Scientist: How does a binder grip a site that mixes charged side chains, which are costly to pull out of water, with nonpolar patches that need a close fit?

Colleague: That is the problem on this face of the bacterial ribonuclease VapC, where helices and loops put arginines and acidic residues beside hydrophobic ones. The structures and binding effects here are all computed predictions, with no experimental measurements behind them.

Scientist: The target sequence is: MILVDTSAWIEFLRDTGSPSCERVTELLGLEIATCDPVRMEVFAGARDEAHLRSLRGLLARATTLETSPTDYEDAAALYRGCRRGGETVRKLIDCLIAAHAIRAHIPLLQADANFDVLARHTPLMLDRV

The starting binder, a nanobody, is: EVQLQESGGGLVQAGGSLRLSCAASGRTSSTYVMGWFRQAPGKEREFVAEITWSRGLTYYADSVKGRFTISRDNAKNTVYLQMNSLKPEDTAVYYCAALEDWYGRSIYWGQGTQVTVSS

Structure prediction before any mutation:
């Protein structure tokens, strides 16, 4: 099972032809995970209500990892851990998404360099593309 | 920067057809989603249609589904909007758009072309 980050979903939805875009296409036939922070970010870009329904349908293929209060505390610890290692993750929501993947012991598919920072300083595993 | 130049607008009777064109020049990027928006007098600009570069995937507003077709000629960096079965409520200024991000925070706009549908 792989947690698909918002940045990878956006590569797929914008049809960029990138390795992440191709990897999402591959994963649609497999077991994938999502979480509410990812869902929120994907849904925020919907063009209209019909598009939002389409996006809901797309993400309904994934197993939703329920957010725990500990994920928020863990996200803060991940951010601080990167800072102690001399690097900054600019968006705390990326730390929250990473906390879900770490707690579930699954890789994260992404297209955002912030997750490379997280992988260097935390137990986060990245899916290879 | 991408520059967008629309053409093909005009006056047409209800039930008629028009084809809009949008030539893109300057920075050419396969990462732009290209689209059309429209704005009628006194209304907010609204989404009409979009098309992706790589596979040419399309998405349409409900109000134009089945009547409008978006297409793209990547060799010419040109996007088209074929508008059939036109109605008076389709009267608007039509804008070509290059959408740089998913959230619509950075959009390159054309100058707009007027479409007027008489009853």

Numbering runs sequentially along each chain, without an antibody scheme. Each design is compared with the reference, the best so far. What happens with Y32→D in CDR1 plus L99→W and D101→N in CDR3?

Colleague: Computed binding goes down sharply. In the reference, the backbones of binder L99 and D101 hydrogen-bond to target R14, which binder Y32 only grazes. The new design has no reliable predicted placement, so I can't describe its contacts or single out a change.

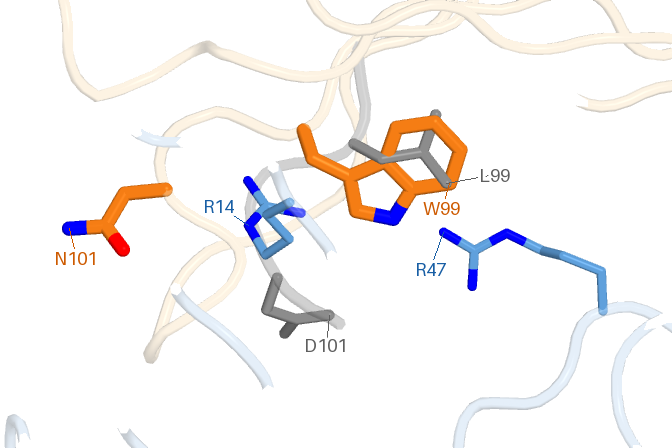
L99→W and D101→N overlaid on the reference pose near target R14 and R47, with old side chains gray, new ones orange and target residues blue. Each close-up shows one of several predicted models, with close polar atoms joined by dashes; the discussion ignores those that don't recur across predictions.

Scientist: What about T31→F and Y32→R in CDR1, with Y59→N in CDR2?

Colleague: Computed binding goes down a long way. Binder T31 has a backbone hydrogen bond to target R14, and binder Y59 bonds to target D48 and the H51 backbone. An arginine near R14 may be repelled, but the new complex is too uncertain to confirm that.

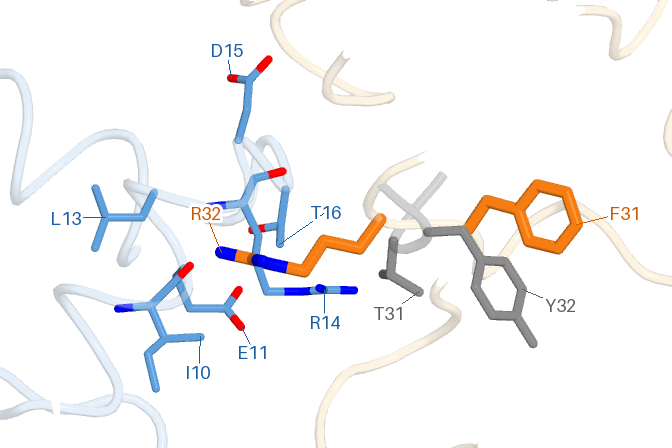
Y32→R and T31→F overlaid on the reference pose near target R14, D15 and T16.

Scientist: And Y103→E alone, in CDR3?

Colleague: Computed binding goes down. The binder's tyrosine lies against target I10, E41, A44 and G45, all helical, and hydrogen-bonds to the E41 backbone. Glutamate gives up those contacts and brings its negative charge close to E41. Lost packing and repulsion probably both contribute.

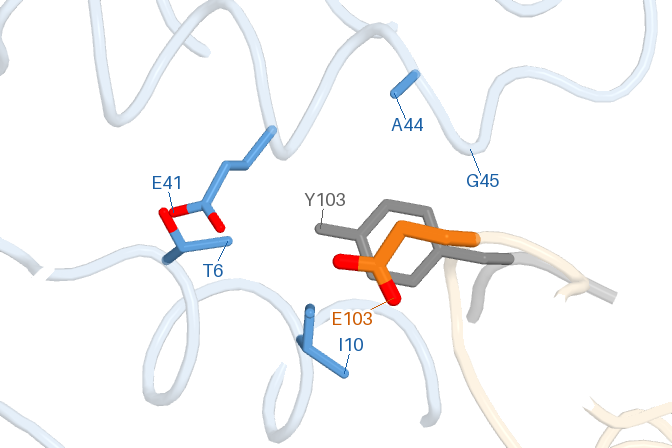
Y103→E beside target I10, E41, A44 and G45.

Scientist: What does D101→S do in the same loop?

Colleague: It sends computed binding down steeply. Serine keeps the backbone bond to target R14, but binder L99 loses its own, and binder T52 and R55 lose hydrogen bonds to target D15. Contacts gained elsewhere apparently don't compensate. The aspartate may help hold the binding loops in position.

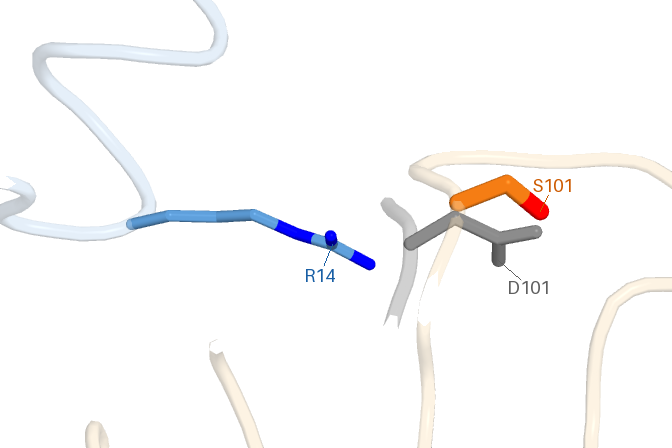
D101→S beside target R14.

Scientist: Suppose S54→Q in CDR2 comes with L99→A and Y103→N.

Colleague: Computed binding goes down heavily, and no dependable pose emerges. In the reference, binder S54 rests against target D15, while L99 bonds to target R14. Asparagine is probably too small and polar to replace the ring of Y103 against the target's helices, though the other changes may matter too.

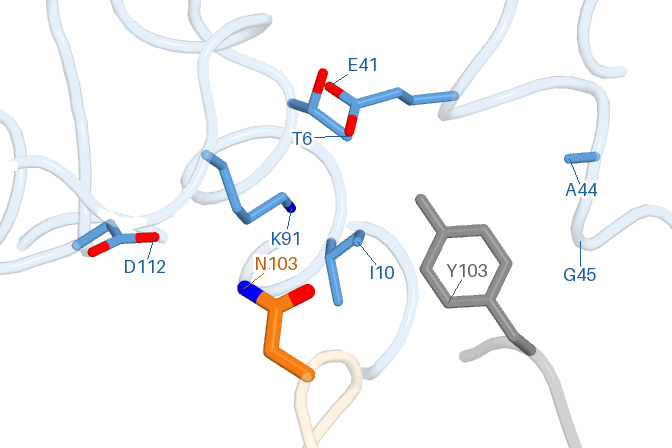
Y103→N overlaid on the reference pose near target I10, E41, A44 and G45.

Scientist: How do Y32→E, R55→N and D101→N fare, one in each CDR?

Colleague: Computed binding goes far down. Binder E32 gains a salt bridge to target R14, but N55 trades arginine's salt bridge with target D15 for hydrogen bonds to the target backbone. Binder N101 hardly reaches R14, and binder T52 lets go of D15. A new charge pair seems unable to repay that disruption.

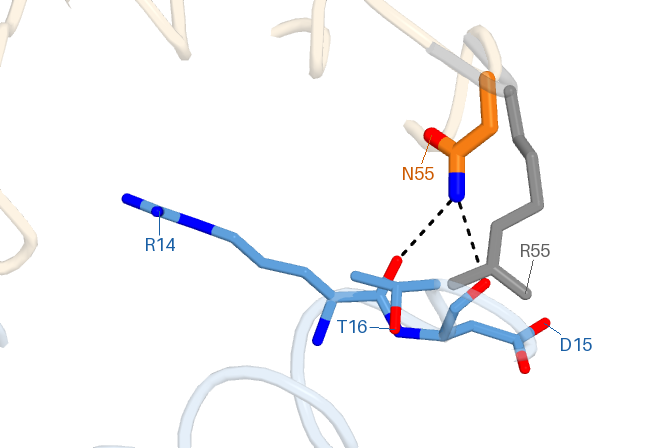
R55→N near target R14, D15 and T16, with the old binder overlaid on the new pose.

Scientist: What about S54→G with L99→D?

Colleague: With that pair, computed binding goes down. Binder D99 keeps the backbone bond to target R14 and adds a salt bridge to target R47. However, glycine leaves little contact with target D15, and binder W102 loses its backbone bond to R47. Those losses may outweigh the added attraction.

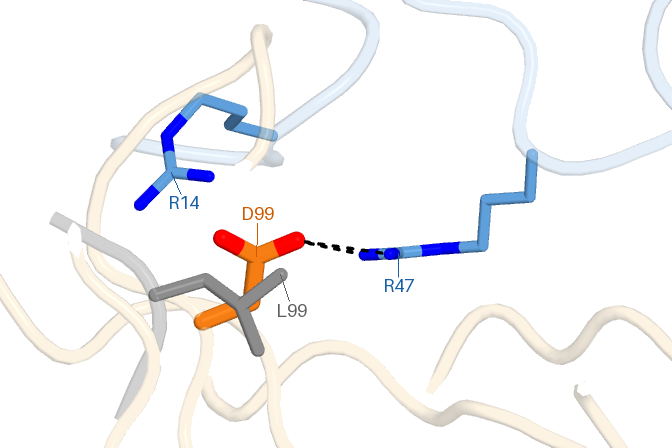
L99→D beside target R14 and R47.

Scientist: And S54→Y, R55→A and Y59→N, all in CDR2?

Colleague: Computed binding goes down markedly, leaving the binder's position unresolved. In the reference, binder S54 and R55 meet target D15, and Y59 meets target D48 and H51. Alanine cannot reproduce the salt bridge to D15, a plausible cost that this combination doesn't isolate.

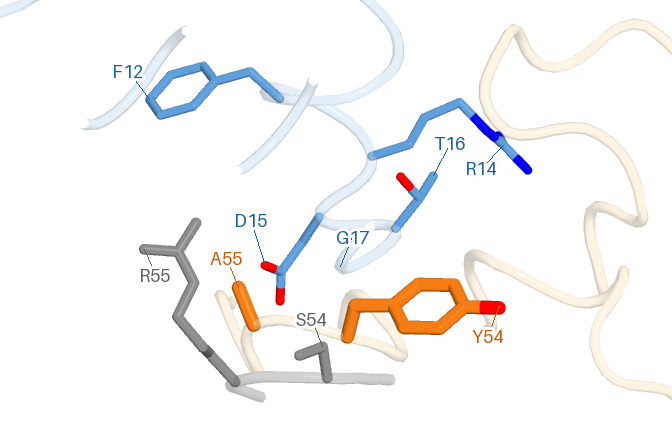
S54→Y and R55→A overlaid on the reference pose near target R14, D15 and G17.

Scientist: What comes of V33→L in CDR1 and L57→F in CDR2?

Colleague: Computed binding goes down by a wide margin. Binder V33 normally sits against target R14, and L57 against target D15. Both replacements are hydrophobic but bulkier, so they may crowd that stretch, although there is no trustworthy new pose to check.

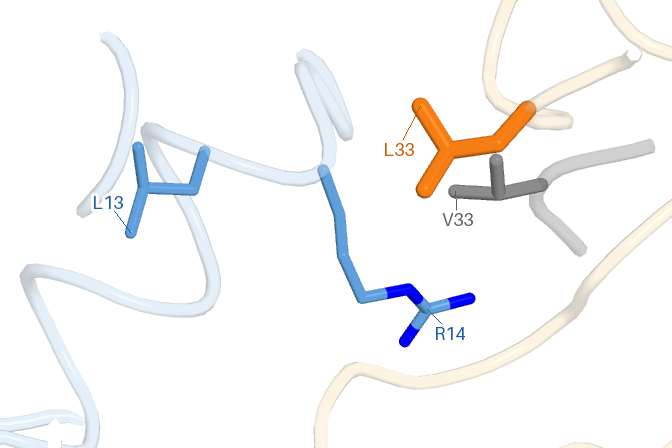
V33→L beside target L13 and R14.

Scientist: How about L99→P, W102→Y and R105→E, all in CDR3?

Colleague: Computed binding goes up, and this design becomes the reference. Binder P99 retains the backbone bond to target R14, and proline may stiffen the loop. Like tryptophan, Y102 nestles against target I10, L13 and G45 and hydrogen-bonds to the V42 backbone. It gives up packing with target R14, H51 and L55 but adds packing with V42. Binder position 105 makes no lasting contact either way, while binder S54 gains a backbone bond to target D15. No single change can take the credit.

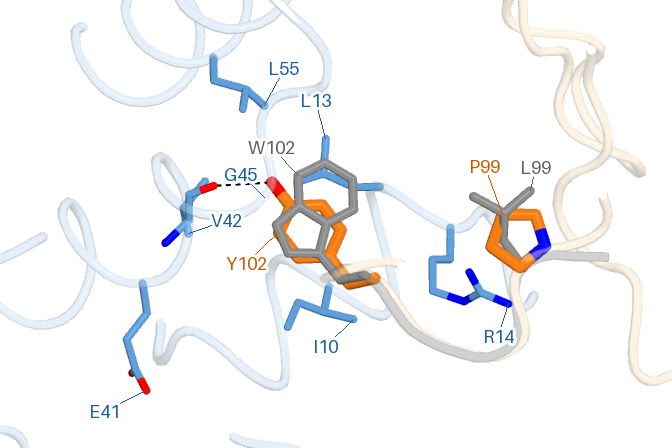
W102→Y and L99→P among target I10, L13, R14, V42 and G45.

Scientist: From that reference, what do S54→P, Y59→L and Y102→I do?

Colleague: They take computed binding down sharply, with no convincing placement. In the reference, binder S54 bonds through its backbone to target D15, while Y59 and Y102 bond to the backbones of target H51 and V42. Proline restricts the backbone, and neither leucine nor isoleucine has a hydroxyl, so any of these bonds could suffer.

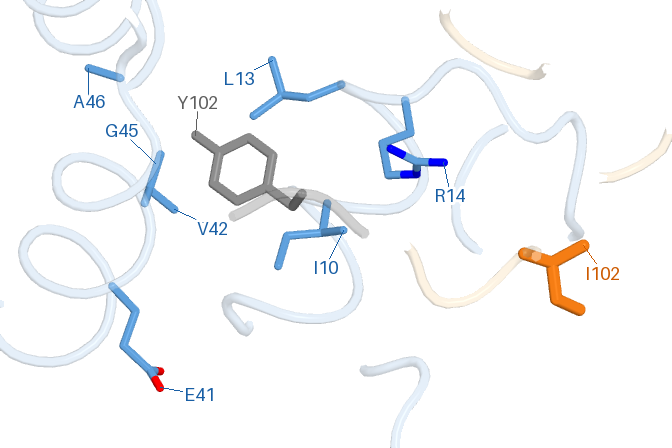
Y102→I overlaid on the reference pose near target I10, L13, V42 and G45.

Scientist: And V33→D, Y59→T and D101→W?

Colleague: Computed binding goes down greatly. Binder V33 and D101 both contact target R14 in the reference, and Y59 leans on target H51. Aspartate might seem a natural partner for R14, but it replaces nonpolar packing, while tryptophan adds considerable bulk. With the new arrangement uncertain, the cause stays open.

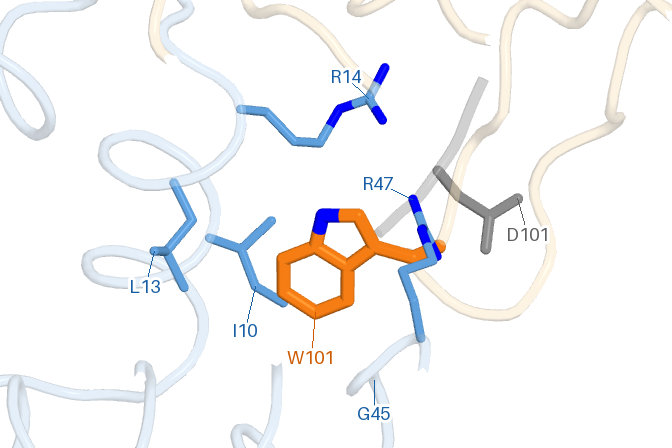
D101→W overlaid on the reference pose near target R14, G45 and R47.

Scientist: What does Y103→E do in this background?

Colleague: Here computed binding goes far down, and the binder can't be placed reliably. Its tyrosine still covers target I10, E41, A44 and G45 in the reference. Both backgrounds suggest that this surface suits a neutral ring much better than a negative charge.

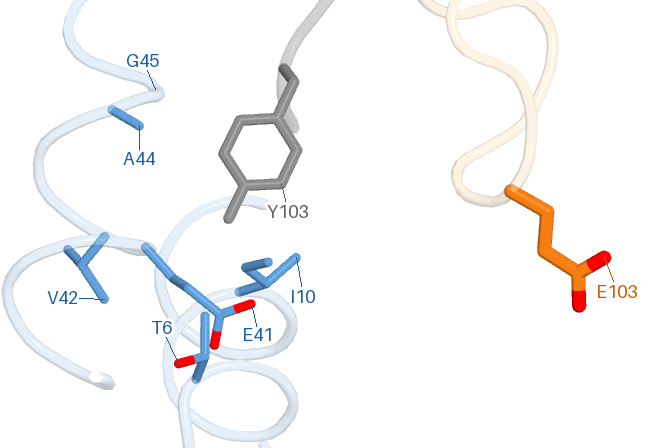
Y103→E overlaid on the reference pose near target I10, E41, A44 and G45.

Scientist: What about Y59→S by itself?

Colleague: Computed binding goes up, so serine joins the reference. The tyrosine's packing and hydrogen bond with target H51 disappear, and S59 only brushes target R47. Binder S30 gains a backbone bond to target R14, while binder S54 and R55 lose bonds to target D15 and F12, respectively. These contacts don't readily explain the gain.

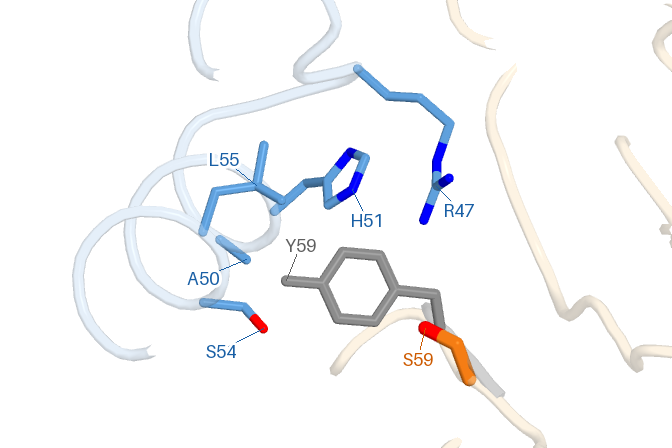
Y59→S near target R47, A50 and H51.

Scientist: Suppose S54→Y and G56→R in CDR2 accompany Y102→I.

Colleague: Computed binding goes down steeply, without a credible pose. Binder S54 and G56 only skim target D15 in the reference, whereas Y102 fits against target I10, L13, V42 and G45. Branched isoleucine may fit poorly where a flat ring sits, or the enlarged CDR2 residues may interfere.

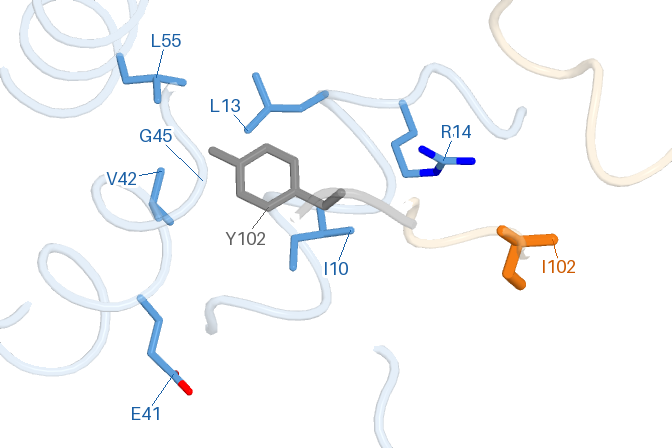
Y102→I overlaid on the reference pose near target I10, L13, V42 and L55.

Scientist: How does T52→V in CDR2 fare with P99→F and Y102→L?

Colleague: Computed binding goes down a great deal. Valine lacks the hydroxyl that binder T52 offers target D15, and leucine lacks the one Y102 offers the target's V42 backbone. Phenylalanine removes proline's constraint beside target R14. Each could hurt, but the new contacts can't be resolved.

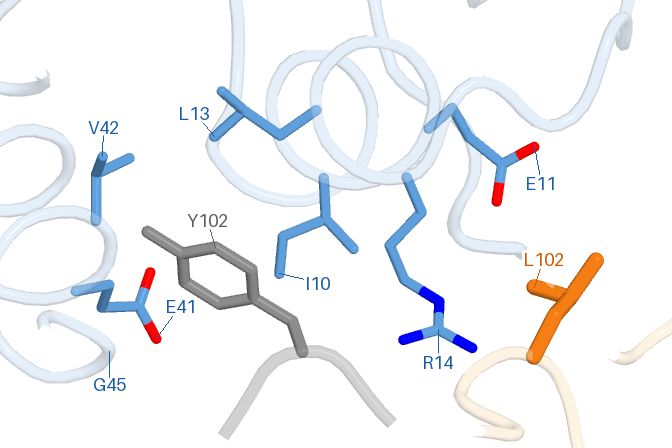
Y102→L overlaid on the reference pose near target I10, L13, V42 and G45.

Scientist: And S30→T in CDR1 with S54→R in CDR2?

Colleague: Computed binding goes up, and both changes are kept. Where binder S54 scarcely meets the target, R54 lies along target D15 and G17, hydrogen-bonds to the D15 backbone and forms salt bridges with D15 and E22. Binder L57 also settles against D15, while T30 loses serine's backbone bond to target R14. Arginine's reach and positive charge make it the likelier contributor, though it isn't tested alone.

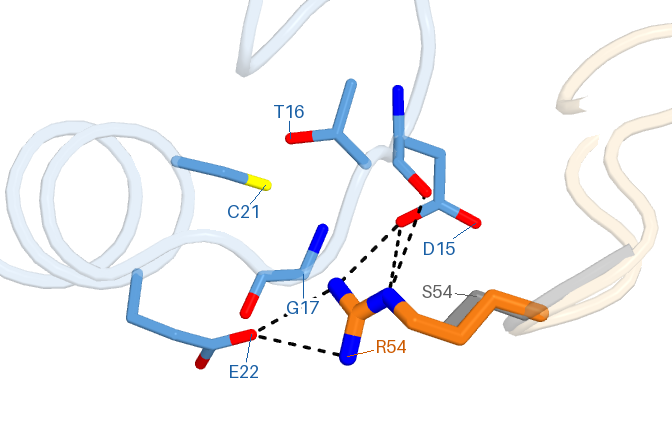
S54→R beside target D15, G17 and E22.

Scientist: Which design is best overall?

Colleague: That one, carrying S30→T, S54→R, Y59→S, L99→P, W102→Y and R105→E. Its computed binding is far above the starting design's, and its interface is predicted with confidence.

Its sequence is: EVQLQESGGGLVQAGGSLRLSCAASGRTSTTYVMGWFRQAPGKEREFVAEITWRRGLTSYADSVKGRFTISRDNAKNTVYLQMNSLKPEDTAVYYCAAPEDYYGESIYWGQGTQVTVSS

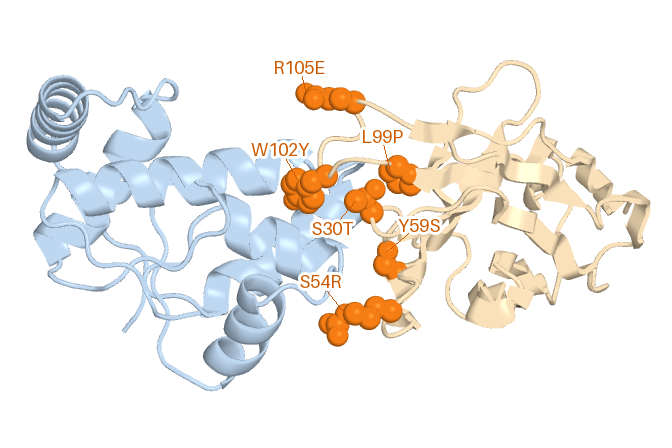
The whole final complex, with the target pale blue, the binder pale orange and side chains that differ from the start as orange spheres.

Scientist: So what does this target want from a binder?

Colleague: The predictions favor aromatic side chains at binder positions 102 and 103, where tyrosines cover the target's helical surface around I10 and G45 and hydrogen-bond to its backbone. They also favor a CDR3 shape that presents the backbone of P99, E100 and D101 to target R14, with binder Y32 and V33 packed alongside.

Around that core, they favor matched charges. Binder R54 and R55 engage target D15, helped by the hydroxyl of binder T52, and R54 also reaches target E22. Binder E50 pairs with target R47, which rests against framework F37 and F47, and binder D62 pairs with target R53. At binder position 59, a small serine is preferred to tyrosine.

They argue against glutamate at 103 and serine at 101 and, less certainly because the changes come in groups, against aliphatic residues at 102, extra bulk at 33 and 57, or losing arginine at 55. An added salt bridge is not expected to help if the surrounding hydrogen bonds and packing give way.